The binder covered a largely helical face of a sigma-70 family RNA polymerase sigma factor from Bacteroidota. Leucines, phenylalanines and tryptophans made much of this surface hydrophobic, with lysine and arginine side chains among and beside them. The binder was an 80-residue minibinder that laid two helices against it.

The target sequence: MSTLVKLTIPLLKITLLHNEEELLWQRFKEGDSGALGQLSRSHYRALFNYAAKFTKDREIVRDCIQDLFLELWERREHLTETPFVRIYLIKSLRNNLFRKLRQERWMLESEDLDEDLPFSDHTSAESTLIESELFQENAGKIKVVLAKLPKRQQEIIFLKFYEGLSNDQIAEILTMNRQSVANLLHRALTSLKTNWFSLAKMLLFLWG

The starting binder sequence: DDDDDEKYKKLAAILRLLKEFQAVLLQMLEKYETKDDDDDDDDDDEEQEQLLAEFLREVNEYIAAFERMKRRLERRRRRR

Modelled complex:
């Protein structure tokens, strides 16, 4: 199997699943708990991989994902139709996760006032993001290079290329304007190149 | 010669690294090959695609340069 075929399969799977996801979403809203279970199973790994970038505490991640689907069930009658189930799930997970991580940090640091909660260094589960279907197989060096990027840059590369989101959709998830998303993505791609070539230059320096 | 064998191993590692980056850039560029009718006026996507294409061109130049170095090293190893 060629490397190109392996790298394009995730994007094709996203396109083919679009119509079936809308039907699952509709059935779930109508009270079909089996449809919710299927949505949960089909999205769980992607949601877990995303959340693991924020924390190494797998129990917090599982709790946030479980809370997400429980909240969906409780509010199902008030949810709108959406062709973008993944965007809704990621945004909701991000909100739940940031709330829980801020609460934990606040309790651990007594009365310390918090700033924005960034993509935490404690979530250096670099293998989970790099091992996504987009960057699979024989990509050991890509793992090292991506892990050295600032966490915000890792996140935007994940949203753009693994989840296949538009800049507008990313702006909604990250609560940023569209120009800021484009600028951050430009910086992330430039940093990726720079770090990749720095690794190559190091090997060349040892050349002799 | 030991020295030539060590240089060959380093050269192979560099080429593998560059070819991995090439594959990643090609996959990223495929995100932009599928035209959605709603995104015709997204200048940011066009700029990002051109940035990735520039990176790919640069990687290809490096690969070609290291392949030439590899052939030169192979000729030295055959002088028996």
């Amino acid at each position: 199997m060629s490397t190109l075929v392996k790298l394009t399969i995730p994007l094709l799977k996203i396109t083919l699943l679009h119509n079936e996801e809308e039907l699952l979403w509709q059935r779930f809203k109508e009270g079909d708990s089996g449809a919710l279970g299927q949505l949960s199973r089909s999205h769980y790994r992607a949601l877990f991989n995303y959340a693991a970038k924020f924390t190494k505490d797998r129990e917090i991640v599982r709790d946030c994902i479980q809370d997400l689907f429980l909240e969906l069930w409780e509010r199902r009658e008030h949810l709108t139709e959406t062709p973008f189930v993944r965007i809704y799930l990621i945004k909701s997970l991000r909100n739940n996760l940031f709330r829980k991580l801020r609460q934990e940090r606040w309790m651990l640091e007594s009365e310390d006032l918090d700033e924005d909660l960034p993509f935490s260094d404690h979530t250096s589960a670099e293998s989970t993001l790099i091992e996504s279907e987009l960057f699979q197989e024989n990509a050991g060096k890509i793992k090292v290079v991506l892990a050295k990027l600032p966490k915000r840059q890792q996140e935007i590369i994940f949203l753009k290329f693994y989840e296949g989101l538009s800049n507008d959709q990313i702006a909604e998830i990250l609560t940023m304007n569209r120009q800021s998303v484009a600028n951050l993505l430009h910086r992330a791609l430039t940093s990726l190149k720079t770090n990749w070539f720095s690794l190559a230059k190091m090997l060349l320096f040892l050349w002799g | 010669d030991d020295d030539d064998d060590e240089k060959y191993k380093k050269l192979a590692a560099i080429l593998r690294l560059l070819k991995e980056f090439q594959a990643v850039l090609l996959q990223m560029l495929e995100k932009y090959e599928t035209k959605d009718d709603d995104d015709d006026d997204d200048d940011d996507d066009e700029e990002q695609e051109q940035l990735l294409a520039e990176f790919l061109r640069e990687v290809n130049e490096y690969i070609a340069a290291f392949e030439r170095m590899k052939r030169r090293l192979e000729r030295r190893r055959r002088r028996r």

All structures and binding outcomes described here came from computational prediction, and none was measured.

At the outset, the binder's first helix ran from target Trp207, past Trp196, to Phe161. Its second helix lay along target Leu185, Leu189 and Phe197 and formed salt bridges with Lys160, Arg178 and Lys193. Each mutant carried one or two swaps in the binder and was compared with the current lead, the best design up to that point.

## Mutant 1: positions 16 and 31

It seemed that p.Arg16Gln and p.Lys31His, placed together in the starting design, were inconsequential for predicted binding. Position 16, on the first helix, had no stable contact with either side chain. Further along, Lys31 had rested on target Phe161, and histidine reached Lys160 and Gly164 as well. The wider contact brought no evident benefit, and neither swap was kept.

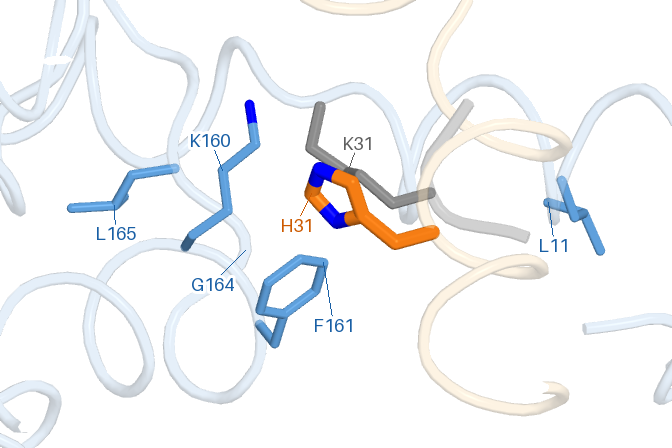
The p.Lys31His swap near target Lys160, Phe161 and Gly164, with the old side chain in gray, the new one in orange and target residues in blue. Throughout, dashed lines are the polar contacts of just the one model drawn; the text counts only contacts that most of the models share.

## Mutant 2: positions 10 and 17

The pair modeled here was p.Lys10Asp and p.Leu17Lys, and it appeared to impair binding. Lys10 had hydrogen-bonded to the backbone of target Leu206 and touched Trp207; aspartate kept only the tryptophan. Leu17 had nestled among target Lys141, Trp196, Leu199 and Ala200, whereas lysine only grazed Gly140, and the binder shifted. A positive charge beside target Lys141 may have been unwelcome, although the two effects could not be separated. Both swaps were dropped.

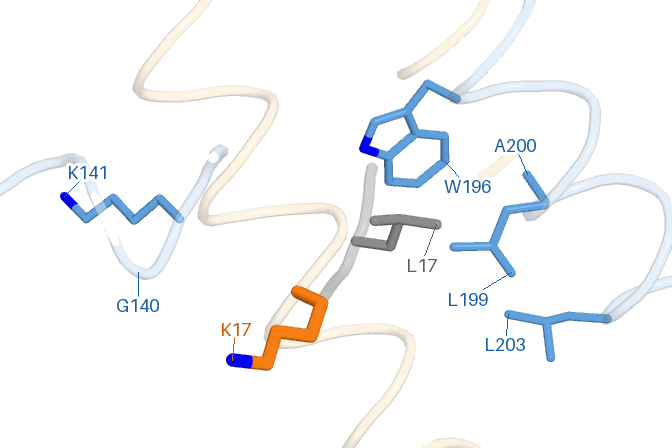
The p.Leu17Lys swap with target Gly140, Lys141, Trp196, Leu199 and Ala200.

## Mutant 3: position 32

The swap under evaluation was p.Tyr32His, and the result was predicted to be a far looser binder than the current lead. Tyr32, on the first helix, had lain against target Lys160 and Phe161, but histidine held only Phe161. The binder moved, and its Ile14 and Leu17 lost contacts well along the helix. The larger tyrosine ring probably anchored this end by covering both the lysine's carbon chain and the phenylalanine. Tyrosine stayed.

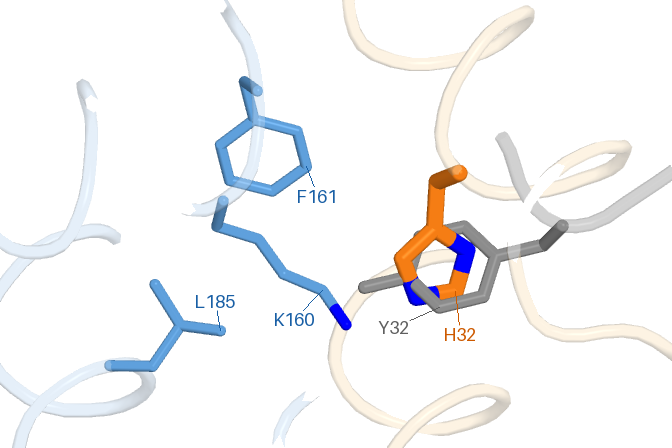
The p.Tyr32His swap with target Lys160, Phe161 and Leu185.

## Mutant 4: position 11

For p.Leu11Val, predicted affinity was similar to that of the current lead. Leucine and valine both touched target Trp207, so a shorter hydrophobic side chain apparently sufficed at this edge of the interface. The swap was not adopted.

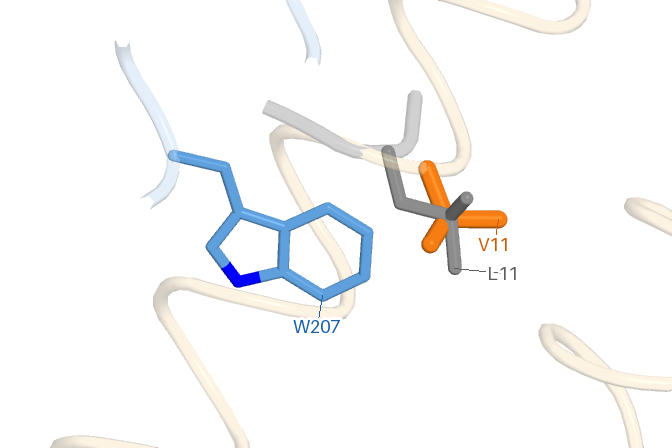
The p.Leu11Val swap beside target Trp207.

## Mutant 5: position 7

With p.Lys7Phe in the binder, the computed verdict on binding was steady. Lys7, early in the first helix, had leaned on target Trp207. Aromatic rings can stack, but this phenylalanine merely brushed the tryptophan, and binder Leu11 lost its contact there. The current lead was unchanged.

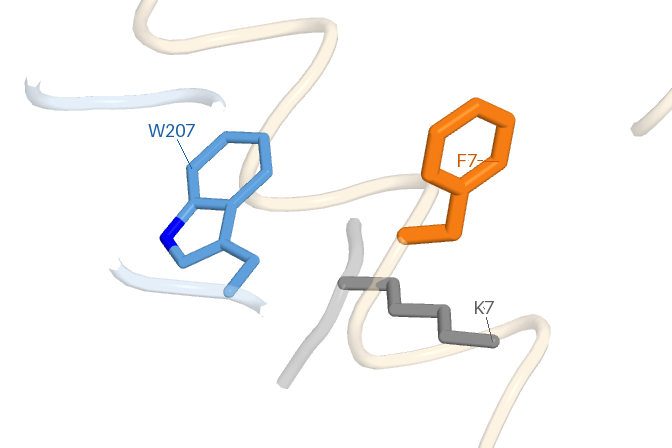
The p.Lys7Phe swap beside target Trp207.

## Mutant 6: position 7

The binder was modified through p.Lys7His, and its predicted affinity held steady. Histidine sat against target Trp207 as lysine had. Three quite different side chains had now fared alike, suggesting that little depended on this position. Lysine remained.

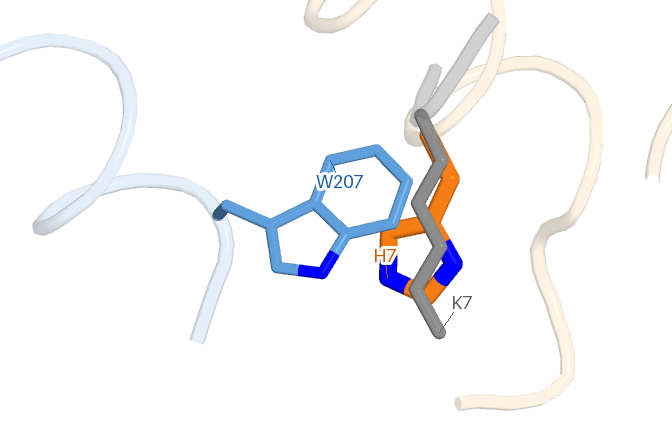
The p.Lys7His swap beside target Trp207.

## Mutant 7: positions 10 and 58

It seemed that p.Lys10Ile and p.Glu58Tyr together were highly unfavorable to predicted binding. Lys10 had touched target Leu206 and Trp207, while Glu58, on the second helix, had formed a salt bridge with Lys193 and lain against Phe197. Isoleucine offers no side-chain hydrogen bond and tyrosine no negative charge. However, the mutant could not be placed reliably on the target, so there were no new contacts to explain the loss. Both swaps were discarded.

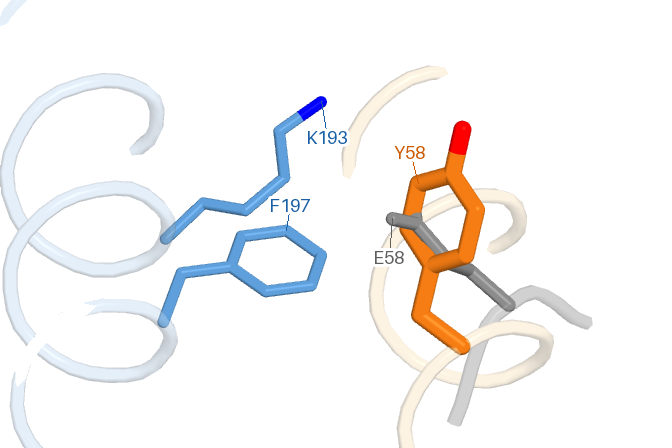
The p.Glu58Tyr swap with target Lys193 and Phe197.

## Mutant 8: positions 58 and 73

Here p.Glu58Ala and p.Leu73Val were modeled, and they appeared to leave binding unaffected. Alanine gave up the salt bridge to target Lys193 but still touched Phe197. Leu73, late in the second helix, had only skimmed target Trp207, and valine made no lasting contact. The binder shifted and gained contacts elsewhere, which may have compensated. The salt bridge thus looked dispensable, and its loss alone was unlikely to explain mutant 7. Neither swap was retained.

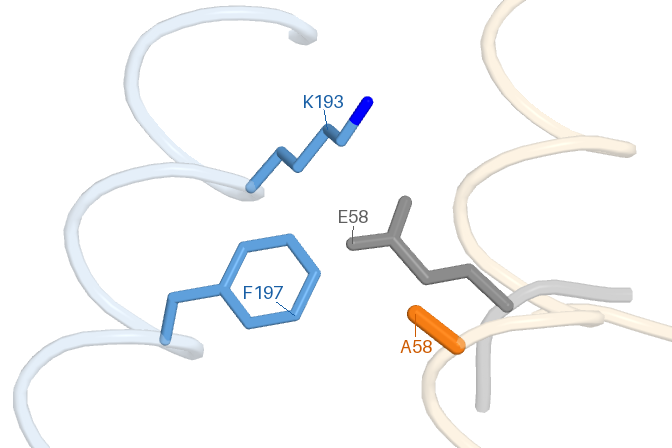
The p.Glu58Ala swap with target Lys193 and Phe197.

## Mutant 9: positions 11 and 21

Evaluation of p.Leu11Met with p.Phe21Gln gave a binder predicted to be looser than the current lead. Methionine preserved the contact with target Trp207. Phe21, midway along the first helix, had pressed against target Leu192, Lys193 and Trp196; glutamine hydrogen-bonded to Trp196 but let go of the other two, and the binder shifted. A polar amide in this hydrophobic patch was the likelier culprit, though it was not tested alone. The pair was rejected.

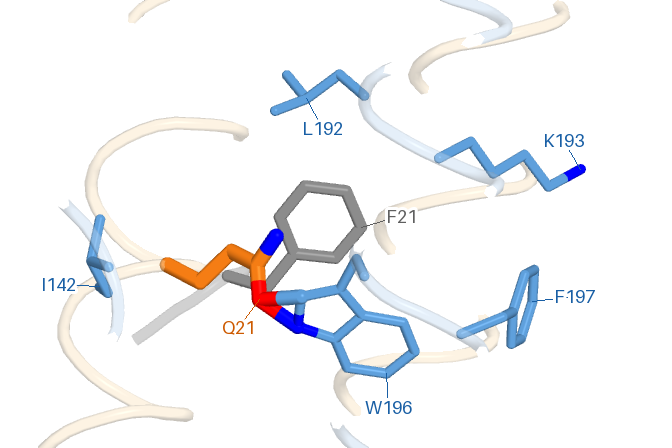
The p.Phe21Gln swap with target Ile142, Leu192, Lys193 and Trp196.

## Mutant 10: position 27

The p.Gln27Glu mutant had a predicted affinity close to that of the current lead. Gln27, on the first helix, had been at the margin of target Leu7 and Phe135, and glutamate found no stable partner. With so little contact at stake, the added charge apparently mattered little. The swap was not kept.

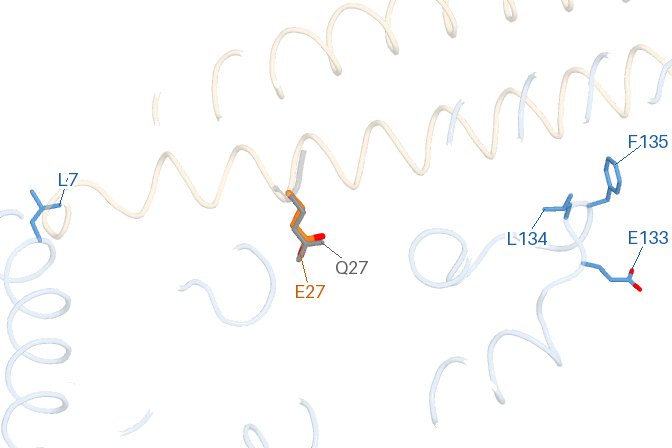
The p.Gln27Glu swap with target Leu7, Glu133, Leu134 and Phe135.

## Mutant 11: position 21

With p.Phe21Met, the computed verdict was improved binding. Methionine kept target Trp196 and exchanged Leu192 and Lys193 for Ile142. Binder Phe55 picked up target Leu192, and binder Gln48 reached Leu189, although some first-helix contacts with Leu203 and Leu206 disappeared. Methionine is flexible, like glutamine, but hydrophobic, so it plausibly fitted the patch better than either a rigid ring or an amide. This mutant became the current lead.

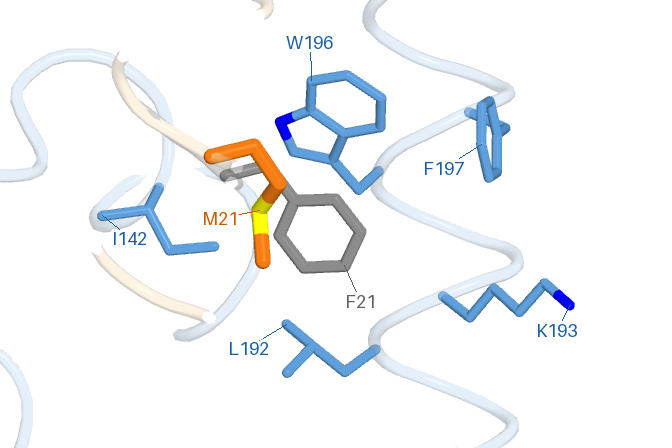
The p.Phe21Met swap with target Ile142, Leu192, Lys193 and Trp196.

## Mutant 12: positions 17 and 69

The new lead was modified through p.Leu17Glu and p.Met69His, and its predicted affinity stayed level. Leu17 had touched target Lys141, Trp196 and Ala200; glutamate kept only Lys141 and hydrogen-bonded to its backbone. On the second helix, histidine reached target Trp207, where Met69 had made no regular contact. These gains may have offset the lost packing, and an acid perhaps suited the neighborhood of Lys141 better than the lysine of mutant 2. Neither swap went forward.

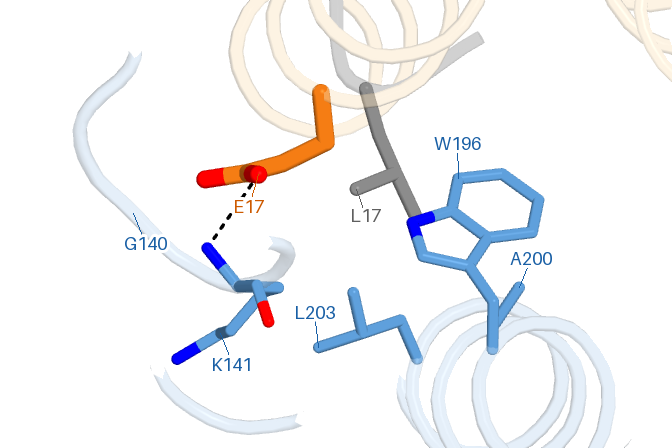
The p.Leu17Glu swap with target Lys141, Trp196 and Ala200.

## Mutant 13: positions 18 and 51

It seemed that p.Leu18Phe and p.Leu51Ile, placed in the current lead, were favorable to predicted binding. On the first helix, Leu18 had touched target Trp196, and the larger phenylalanine added Ala200. On the second, Leu51 had touched target Leu189, and isoleucine added His186. Both stayed hydrophobic while apparently filling the surface more fully, but neither could be credited alone. Both joined Met21 in the current lead.

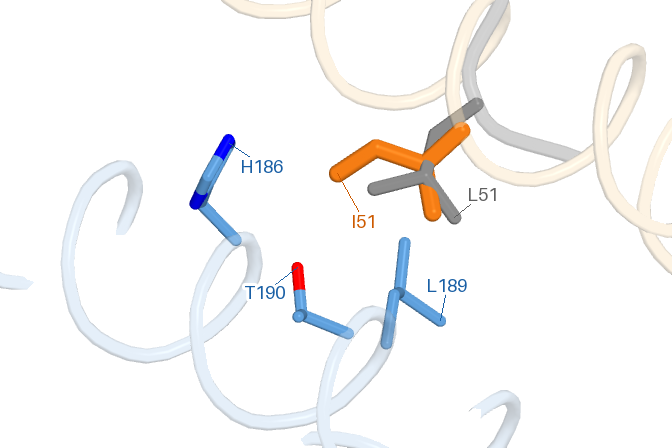
The p.Leu51Ile swap with target His186, Leu189 and Thr190.

## Mutant 14: position 44

The swap modeled was p.Asp44Pro, and it appeared to make no difference to binding. Proline rested on target Ala182 just as aspartate had, and binder Glu54 gained a salt bridge with target Lys193. Proline often disrupts helices but is tolerated near their beginnings, which may have applied here on the second helix. Aspartate was retained.

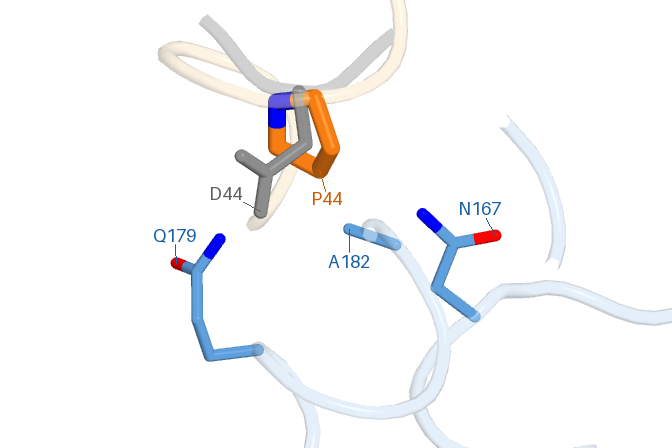
The p.Asp44Pro swap with target Asn167, Gln179 and Ala182.

## Mutant 15: positions 16 and 24

When p.Arg16Ser and p.Val24Leu were evaluated, the mutant was predicted to bind about as tightly as the current lead. Position 16 again lacked a stable contact. Val24 had grazed target Leu134, and the longer leucine reached Ile142. Earlier in that helix, binder Lys7 replaced Lys10 against target Trp207, so contacts seemed to be traded without net gain. The lead stood.

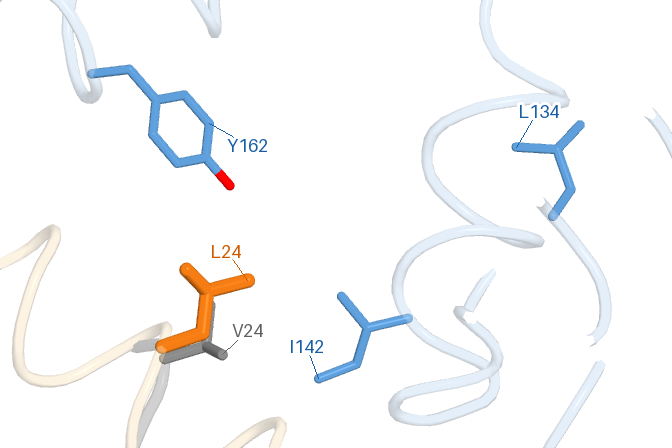
The p.Val24Leu swap with target Leu134, Ile142 and Tyr162.

## Mutant 16: position 31

For p.Lys31Asn, predicted affinity was comparable to that of the current lead. Lys31 had touched target Lys160, Phe161 and Gly164, with a hydrogen bond to the glycine backbone. The shorter asparagine kept only Phe161, the one contact shared by every side chain tried here, so the others were probably expendable. The swap was not adopted.

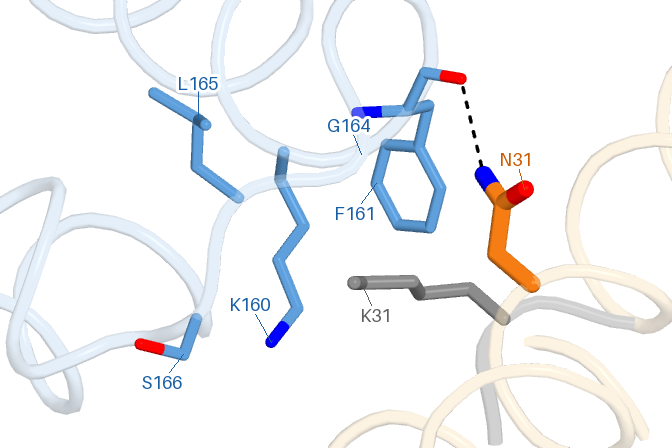
The p.Lys31Asn swap with target Lys160, Phe161 and Gly164.

## The resulting design

The best design overall was mutant 13, which carried p.Leu18Phe, p.Phe21Met and p.Leu51Ile. It was predicted to bind far better than the starting design, with a confidently modeled interface.

Its sequence: DDDDDEKYKKLAAILRLFKEMQAVLLQMLEKYETKDDDDDDDDDDEEQEQILAEFLREVNEYIAAFERMKRRLERRRRRR

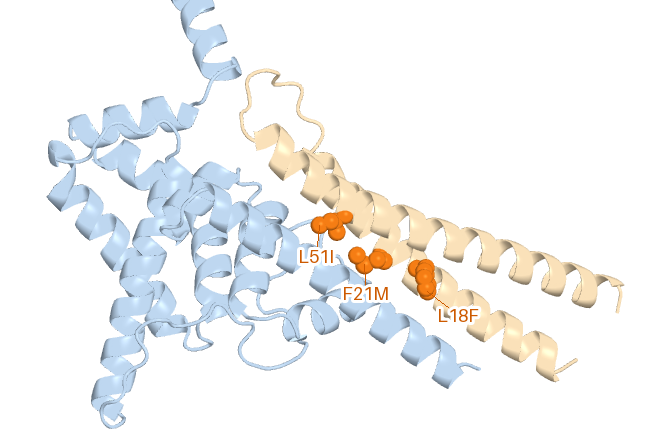
The whole final complex, with the target in pale blue, the binder in pale orange and side chains that differ from the start as orange spheres.

## What this target wanted

The predictions favored well-fitted hydrophobic side chains at the center of the interface. These were a flexible methionine at binder position 21 against target Ile142 and Trp196 and, as a pair, Phe18 against Trp196 and Ala200 with Ile51 against His186 and Leu189. They also favored keeping binder Tyr32 over target Lys160 and Phe161. Binder Ile14, Met28, Leu52, Phe55, Tyr62 and Phe66 supplied further packing, but were never varied.

Binder positions 7, 11, 16, 27, 31 and 44 tolerated other side chains, and extra hydrogen bonds or salt bridges did not reliably raise predicted affinity. The clearest swap to avoid was histidine at position 32. The predictions also disfavored glutamine at 21, lysine at 17, tyrosine at 58, and aspartate or isoleucine at 10, though each of these was seen only alongside another swap.